# Substitutions in a minibinder against an IPExxxVDY family protein

The target is an IPExxxVDY family protein from Crocinitomicaceae.

Target sequence: MAKHKLLFEDDYEFELIGLCSSHADYRLCWAINNSLGIHLTKEDDYSVLEKKDGEHLHSFYGYYDEEEHLEYYLIKNVSNNYQRLIPEKDQIDYFLVIKNNLVKEINDMVIRLKENDSILTAFVFDPNELKSKANLVF

Starting binder sequence: SYEGYNLAELMAMFKSQNGIRHIKETRLKALRKQGKENSPEGKEIQEQLPIIEAELHVLFQAVIKRKEENKAAAQ

Structure prediction before any mutation:
């Protein structure tokens, strides 16, 4: 999936969880779905175009909550070309991005995720502290 | 302006408008896979989405503001 949206001043109003897991993306996706009661499904890979390195493809899953109208995205940090989406967080395997969240408590999500045996650990990040935060605008 | 609406009303308005955005984005993705994003329907959606997204931004901020106001009043 290519990034075509215009950036508004508040485009970084999303919540961000970093996940460490040794599992393949589809197994982690299943674990997250069970832990949070959501239905992430595979979408076209997220494409990041780097001027010197060309296109980098990151595994990408999405879910739209029809009841609360918020959005979940799971994206792999390491691309098909072995480049990181967020290089300053190189120990993070996957990012869970939650957009338009007016109802859910992020810390409750982290607790549920940490209880899953397939997830080694989870961290809440402030997206505004990331140098590469523009790469998380879908 | 959203000044005259309570929190429950603002959240309902946000959910309604965001649902419309999601339907249109989903339709546009389908058109792109068919090579029809530049059809009349595809062009109309591409013109509508930025307008809808701008309104959603304003509405999201109104919800946050009302939550903060309600929290302050409860203290």
């Amino acid at each position: 999936m290519a990034k075509h949206k215009l950036l508004f001043e508040d485009d970084y109003e999303f919540e961000l969880i970093g996940l460490c897991s040794s599992h393949a993306d589809y197994r982690l996706c299943w674990a997250i779905n069970n832990s949070l009661g959501i239905h992430l499904t595979k979408e076209d890979d997220y494409s990041v175009l780097e001027k010197k390195d060309g296109e980098h493809l990151h595994s990408f899953y999405g879910y739209y909550d029809e009841e609360e109208h918020l959005e979940y995205y799971l994206i792999k940090n390491v691309s098909n070309n072995y480049q990181r989406l967020i290089p300053e967080k190189d120990q993070i395997d996957y990012f869970l991005v939650i957009k338009n969240n007016l109802v859910k408590e992020i810390n409750d999500m982290v607790i549920r995720l940490k209880e899953n045996d397939s997830i080694l650990t989870a961290f809440v990040f402030d997206p505004n502290e990331l140098k590469s935060k523009a790469n998380l605008v879908f | 302006s959203y000044e005259g609406y309570n929190l429950a009303e603002l959240m309902a308005m946000f959910k309604s408008q965001n649902g419309i955005r999601h339907i249109k984005e989903t339709r546009l993705k389908a058109l792109r896979k068919q090579g029809k994003e530049n059809s009349p329907e595809g062009k109309e959606i591409q013109e509508q989405l930025p307008i809808i997204e701008a309104e959603l931004h304003v509405l999201f901020q109104a919800v946050i503001k009302r939550k903060e106001e309600n929290k302050a009043a409860a203290q």

All structures and binding outcomes here are computed predictions, not experimental measurements.

## 1. R21V+E25I

On the binder's first helix, R21 forms a salt bridge with target E71, while E25 has no steady target contact. What happens when both become hydrophobic?

Result: A large predicted loss. The variant has no reliable bound position. Removing the charge pair with target E71 is a plausible cause, though the two substitutions cannot be judged separately.

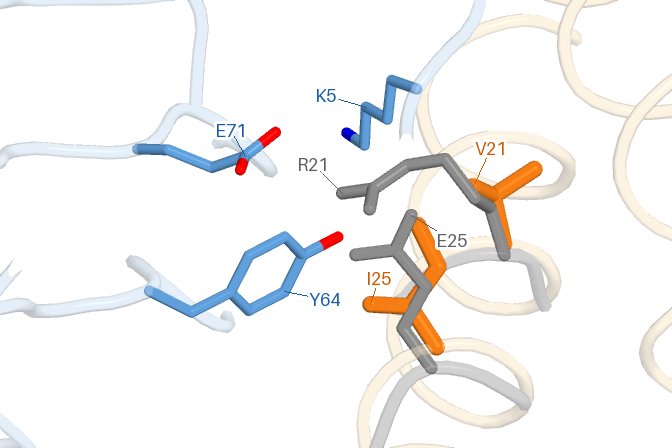
R21V+E25I overlaid on the earlier design's pose near target K5, Y64 and E71, with old side chains gray, new ones orange and target residues blue. Throughout, dashed lines are the polar contacts of just the one model drawn; the description keeps to bonds found in a majority of the models.

## 2. K15H+H57R+I64M

Binder K15 lies against target E68 and H69, forming a salt bridge with E68. On the second helix, H57 touches and hydrogen-bonds to target D10, and I64 rests on target L102. How does replacing all three play out?

Result: The combination is expected to hurt badly, and no dependable complex emerges. Histidine is mostly uncharged, so it may give up the salt bridge, but either of the other substitutions could also be responsible.

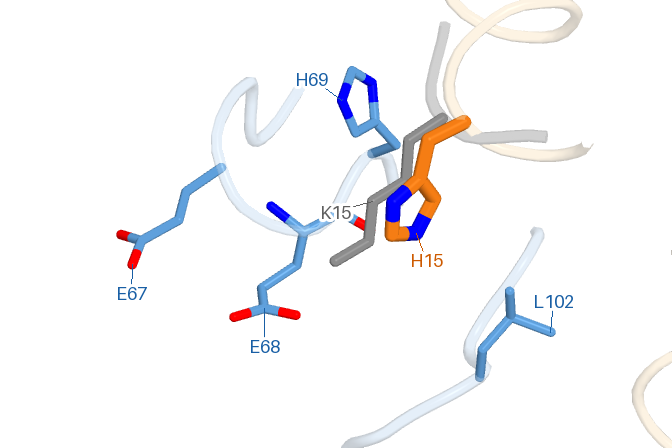
K15H beside target E67, E68, H69 and L102.

## 3. P50V+I64L

On the binder's second helix, P50 has no steady partner and I64 touches target L102. What do valine and leucine do here?

Result: Predicted binding is about the same, so the starting design stays. V50 meets target L6 and binder H57 gains contact with target F8, while L64 only grazes target E13 and L102. These packing changes may offset one another.

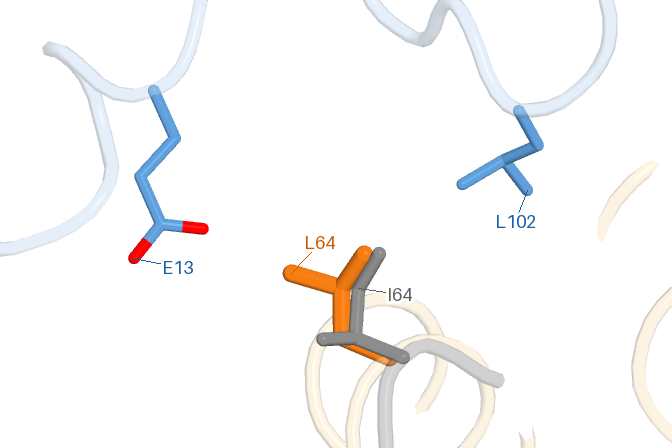
I64L with target E13 and L102.

## 4. N18L

Binder N18, on the first helix, hydrogen-bonds through its backbone to target Y64 and also bonds to the backbone of target H69. How does a nonpolar residue of similar size fare?

Result: A predicted gain, and N18L is carried forward. L18 packs against target H69 and N100. Binder R21 and H22 gain hydrogen bonds to target N100 and E66, respectively, while H57 loses its bond to target D10 and F60 leaves target N100. Leucine's packing and the neighboring bonds probably outweigh what is lost, and leucine also suits a helix better than asparagine.

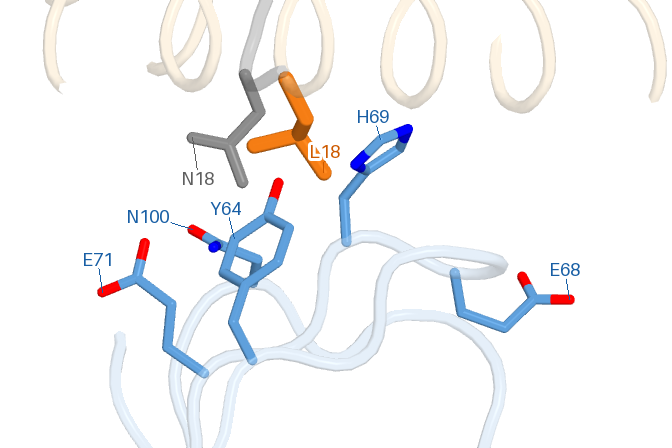
N18L among target Y64, E68, H69, E71 and N100.

## 5. K15V+P50Q+E53N

Binder K15 now hydrogen-bonds to the backbone of target E67, besides packing and pairing with E68. P50 touches target K3, and E53 has no steady contact. What follows from changing all three?

Result: The predicted loss is large, and the binder's placement becomes uncertain. Short, uncharged valine cannot reproduce lysine's salt bridge, which is a likely reason, although K15V is not tested alone.

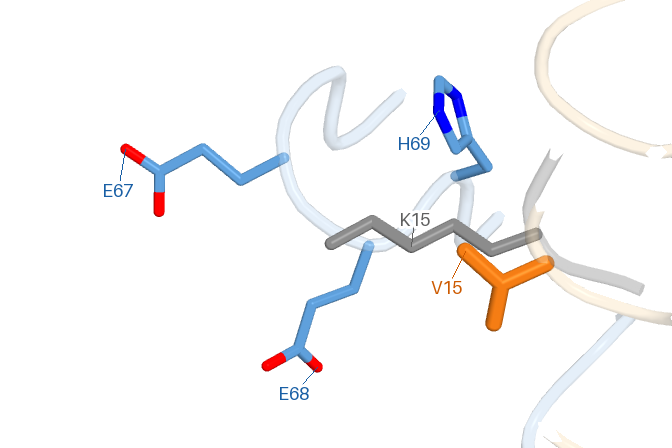
K15V near target E67, E68 and H69.

## 6. F14W+F60R

Binder F14, on the first helix, sits against target N100 and L102. F60, on the second, sits against target E13 and L102. What comes of a larger ring at 14 and a positive charge at 60?

Result: The pair is expected to help, and both join N18L in the best design so far. Each keeps its packing partners, and R60 adds a salt bridge with target E13. Binder M11 gains contact with target L102 as I64 loses its packing there, and the hydrogen bonds from H22 to target E66 and Q61 to target E13 disappear. Arginine plausibly suits a spot that is both nonpolar and acidic, but W14 may share the credit.

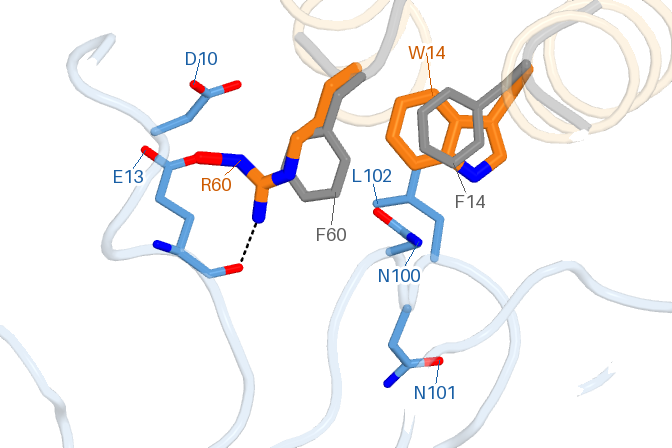
F14W+F60R with target D10, E13, N100, N101 and L102.

## 7. E53K

Binder E53, on the second helix, makes no lasting contact with the target. Does reversing its charge matter?

Result: There is little predicted change, and the substitution is not kept. K53 only brushes target D10, perhaps too loosely for the opposite charges to count, while binder H57 gains a hydrogen bond to target E13.

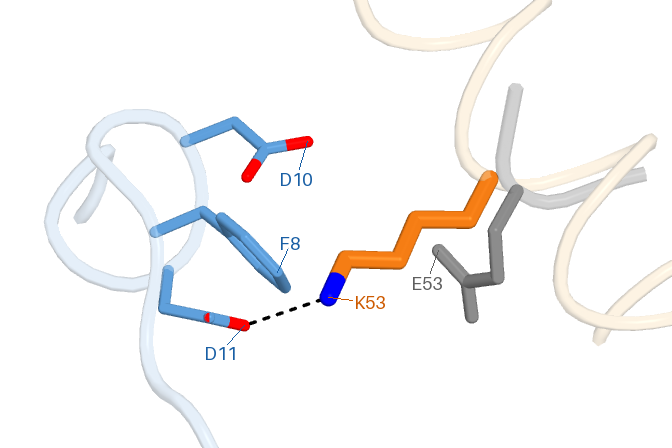
E53K near target F8, D10 and D11.

## 8. W14V+H22L+E25W

Along the binder's first helix, W14 covers target N100 and L102, H22 leans on target Y64, and E25 lies near the like charge of target E71. What is the effect of valine, leucine and tryptophan in their places?

Result: A large loss is predicted, with no trustworthy binding arrangement. Losing the rings at 14 and 22 may cost more than relieving the charge repulsion returns, or bulky W25 may fit poorly.

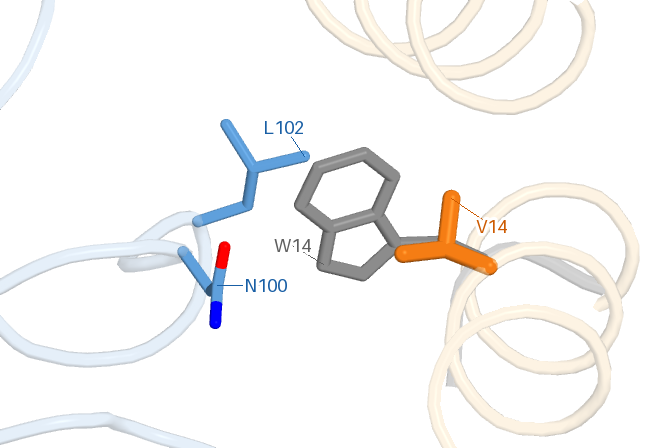
W14V overlaid on the earlier design's pose beside target N100 and L102.

## 9. P50A

Binder P50 has no steady target contact in the best design so far. What does alanine, usually a better helix former, do there?

Result: The prediction is essentially unchanged, and P50 stays. A50 also finds no partner, which may explain the indifference, although binder W14 gains a hydrogen bond to the backbone of target N100.

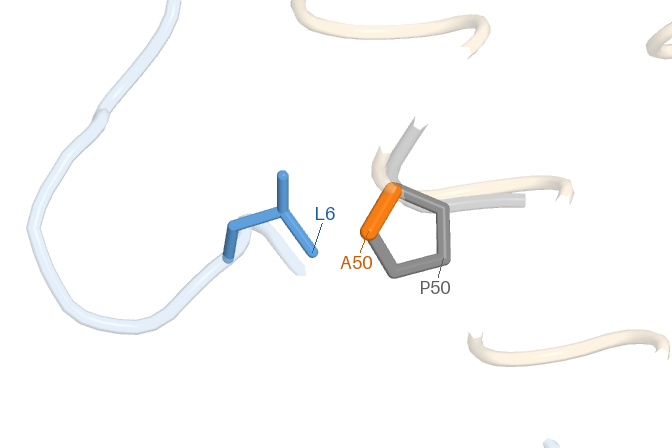
P50A with target L6.

## 10. L18A+R21E+R32K

On the first helix, binder L18 contacts target H69 and N100, R21 hydrogen-bonds to that same N100, and R32 skims target K3. How does the binder respond to these three substitutions?

Result: They are expected to hurt greatly. A18 keeps only target H69, E21 loses the hydrogen bond and sits near negative target E71, and K32 has no steady partner. Packing shifts elsewhere too, with binder K15 losing it at target E68 and R60 at target L102. Charge repulsion and a weaker hold on target N100 are both likely contributors.

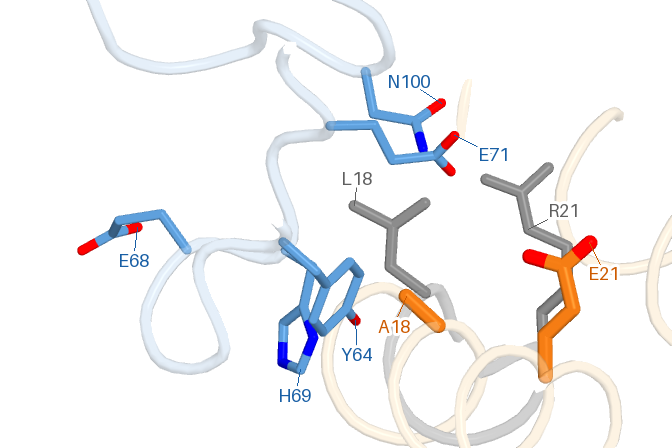
L18A+R21E among target Y64, E68, H69, E71 and N100.

## 11. W14Y+P40K

Binder W14 rests on target N100 and L102, while P40, on the second helix, has no steady contact. What do tyrosine and lysine change?

Result: Predicted binding holds level, and neither is adopted. Y14 packs against target L102 alone, and K40 finds no partner. Binder H22 regains its bond to target E66, while M11 leaves target L102. Position 14 appears to tolerate different aromatic rings.

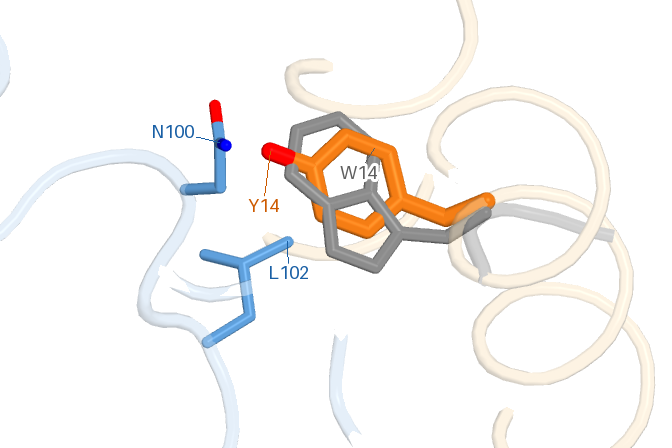
W14Y beside target N100 and L102.

## 12. H22N+I64V

Binder H22 lies against target Y64, and I64 is only just in reach of target L102. What if both side chains shrink?

Result: This variant brings a predicted loss. N22 still touches target Y64 and V64 still grazes target L102, so the contacts do not explain the difference.

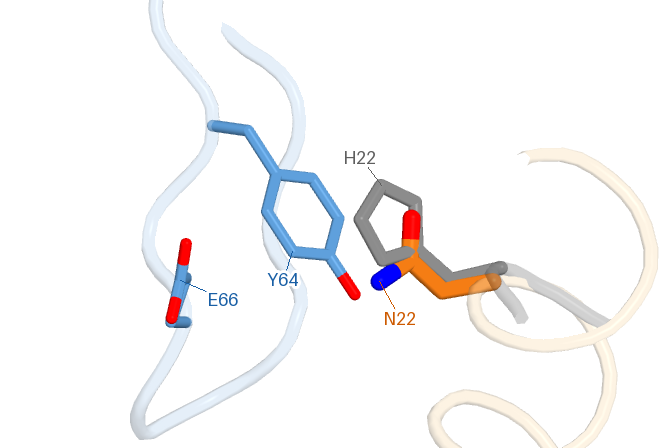
H22N with target Y64 and E66.

## 13. L18W+H22V+R32L

Binder L18 nestles against target H69 and N100, H22 meets target Y64, and R32 lightly touches target K3. How do three hydrophobic replacements fare?

Result: They produce a large predicted loss and no credible bound structure. Tryptophan may be too big for position 18, and valine may be a poor stand-in for the ring at 22, but neither effect is isolated.

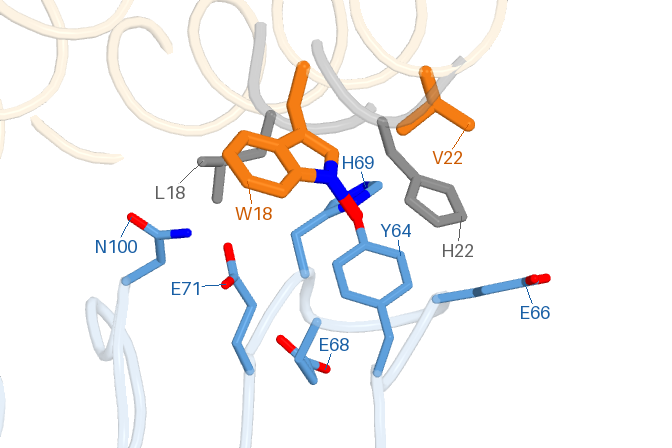
L18W+H22V among target Y64, E66, H69 and N100.

## 14. W14Y+E25R+E53K

Binder W14 contacts target N100 and L102, E25 sits close to the equally negative target E71, and E53 lacks a steady partner. What happens when a smaller ring accompanies two charge reversals?

Result: A gain is predicted, and all three enter the best design so far. Y14 keeps both packing partners, R25 forms a salt bridge with target E71, and K53 pairs with target D10 and D11. Hydrogen bonds also form from binder H22 to target E66 and from binder H57 and Q61 to target E13.

Turning repulsion into attraction at 25 is an appealing explanation, since E53K alone and W14Y with P40K make little difference. However, E25R is never tested alone, and the gain may need the combination.

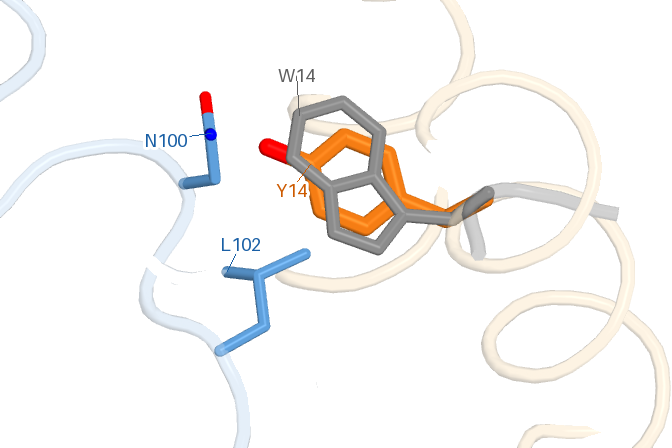
W14Y with target N100 and L102.

## 15. K67M

Binder K67, late in the second helix, hydrogen-bonds to the backbone of target L102. What does uncharged methionine do instead?

Result: The exchange is predicted to be about neutral, so K67 remains. M67 and binder I64 pack against target L102, and R60 bonds to the backbone of target N101. Meanwhile, binder K15 and H22 lose hydrogen bonds and Y14 leaves target N100, so gains and losses may cancel.

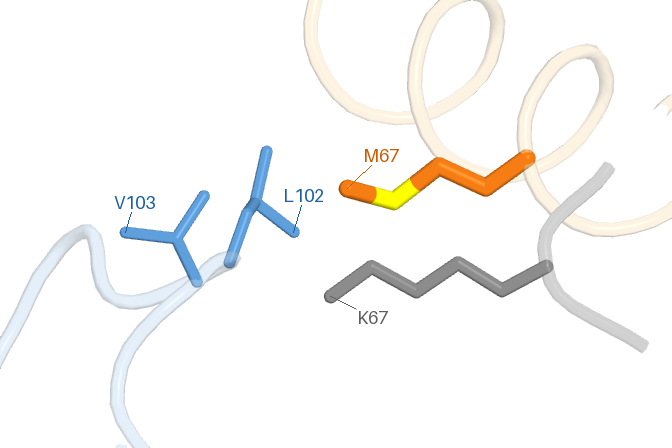
K67M beside target L102 and V103.

## 16. K15H+L18H

Binder K15 packs and pairs with target E68 and bonds to the backbone of target E67, while L18 touches target H69 and N100. What does histidine at both positions bring?

Result: It is expected to hurt severely. H15 only packs against target H69, and H18 touches and hydrogen-bonds to target N100, with which binder Y14 and R21 lose their contacts. New salt bridges from binder K29 and K33 to target E43 and D44 suggest that the binder shifts. Losing the charge at 15, the nonpolar packing at 18, or both could be the cause.

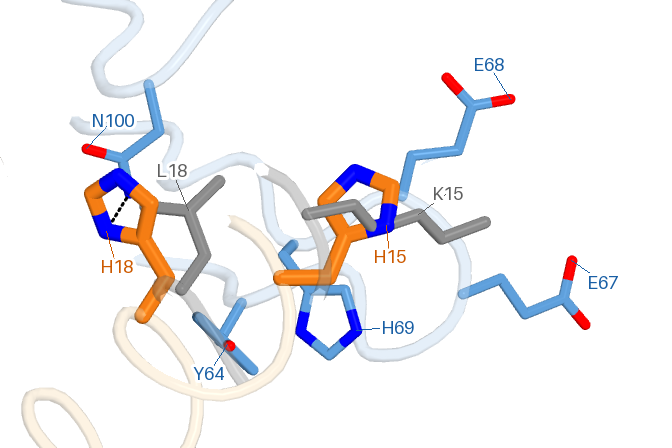
K15H+L18H among target Y64, E67, E68, H69 and N100.

## The best design and what the predictions favor

Variant 14 is the best overall. It carries F14Y+N18L+E25R+E53K+F60R, with a confidently modelled interface and a large predicted gain over the start.

Final binder sequence: SYEGYNLAELMAMYKSQLGIRHIKRTRLKALRKQGKENSPEGKEIQEQLPIIKAELHVLRQAVIKRKEENKAAAQ

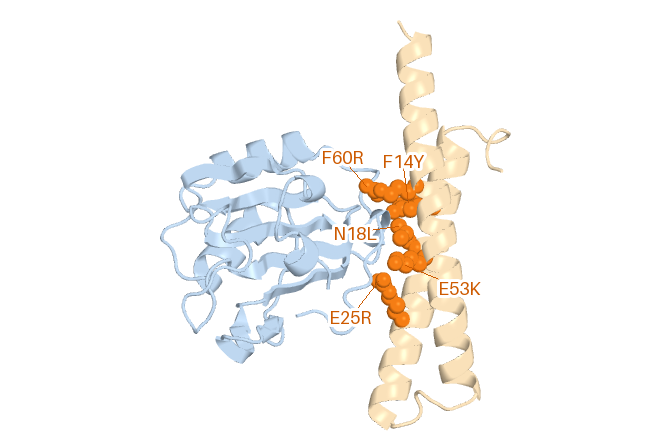
The final complex, with the target pale blue, the binder pale orange and side chains that differ from the start as orange spheres.

The predictions favor a binder that packs around target H69, N100 and L102, using an aromatic ring at 14, leucine at 18 and nonpolar V63. Of the retained substitutions, only N18L shows a predicted gain on its own.

Around this patch, they favor positive side chains facing the target's acids: K15 for target E68, R21 and R25 for target E71, K53 for target D10 and D11, and R60 for target E13. Polar residues complete the interface, with H22 meeting target Y64 and E66, and H57 and Q61 bonding to target E13. Binder position 67 accepts lysine or methionine against target L102, and position 50 tolerates alanine or valine.

The changes to avoid are removing the positive charge at 15 or 21, dropping the ring at 14 or 22, and making 18 much smaller, bulkier or more polar. Each appears in variants with a predicted loss, though always alongside other substitutions, so the individual costs remain uncertain.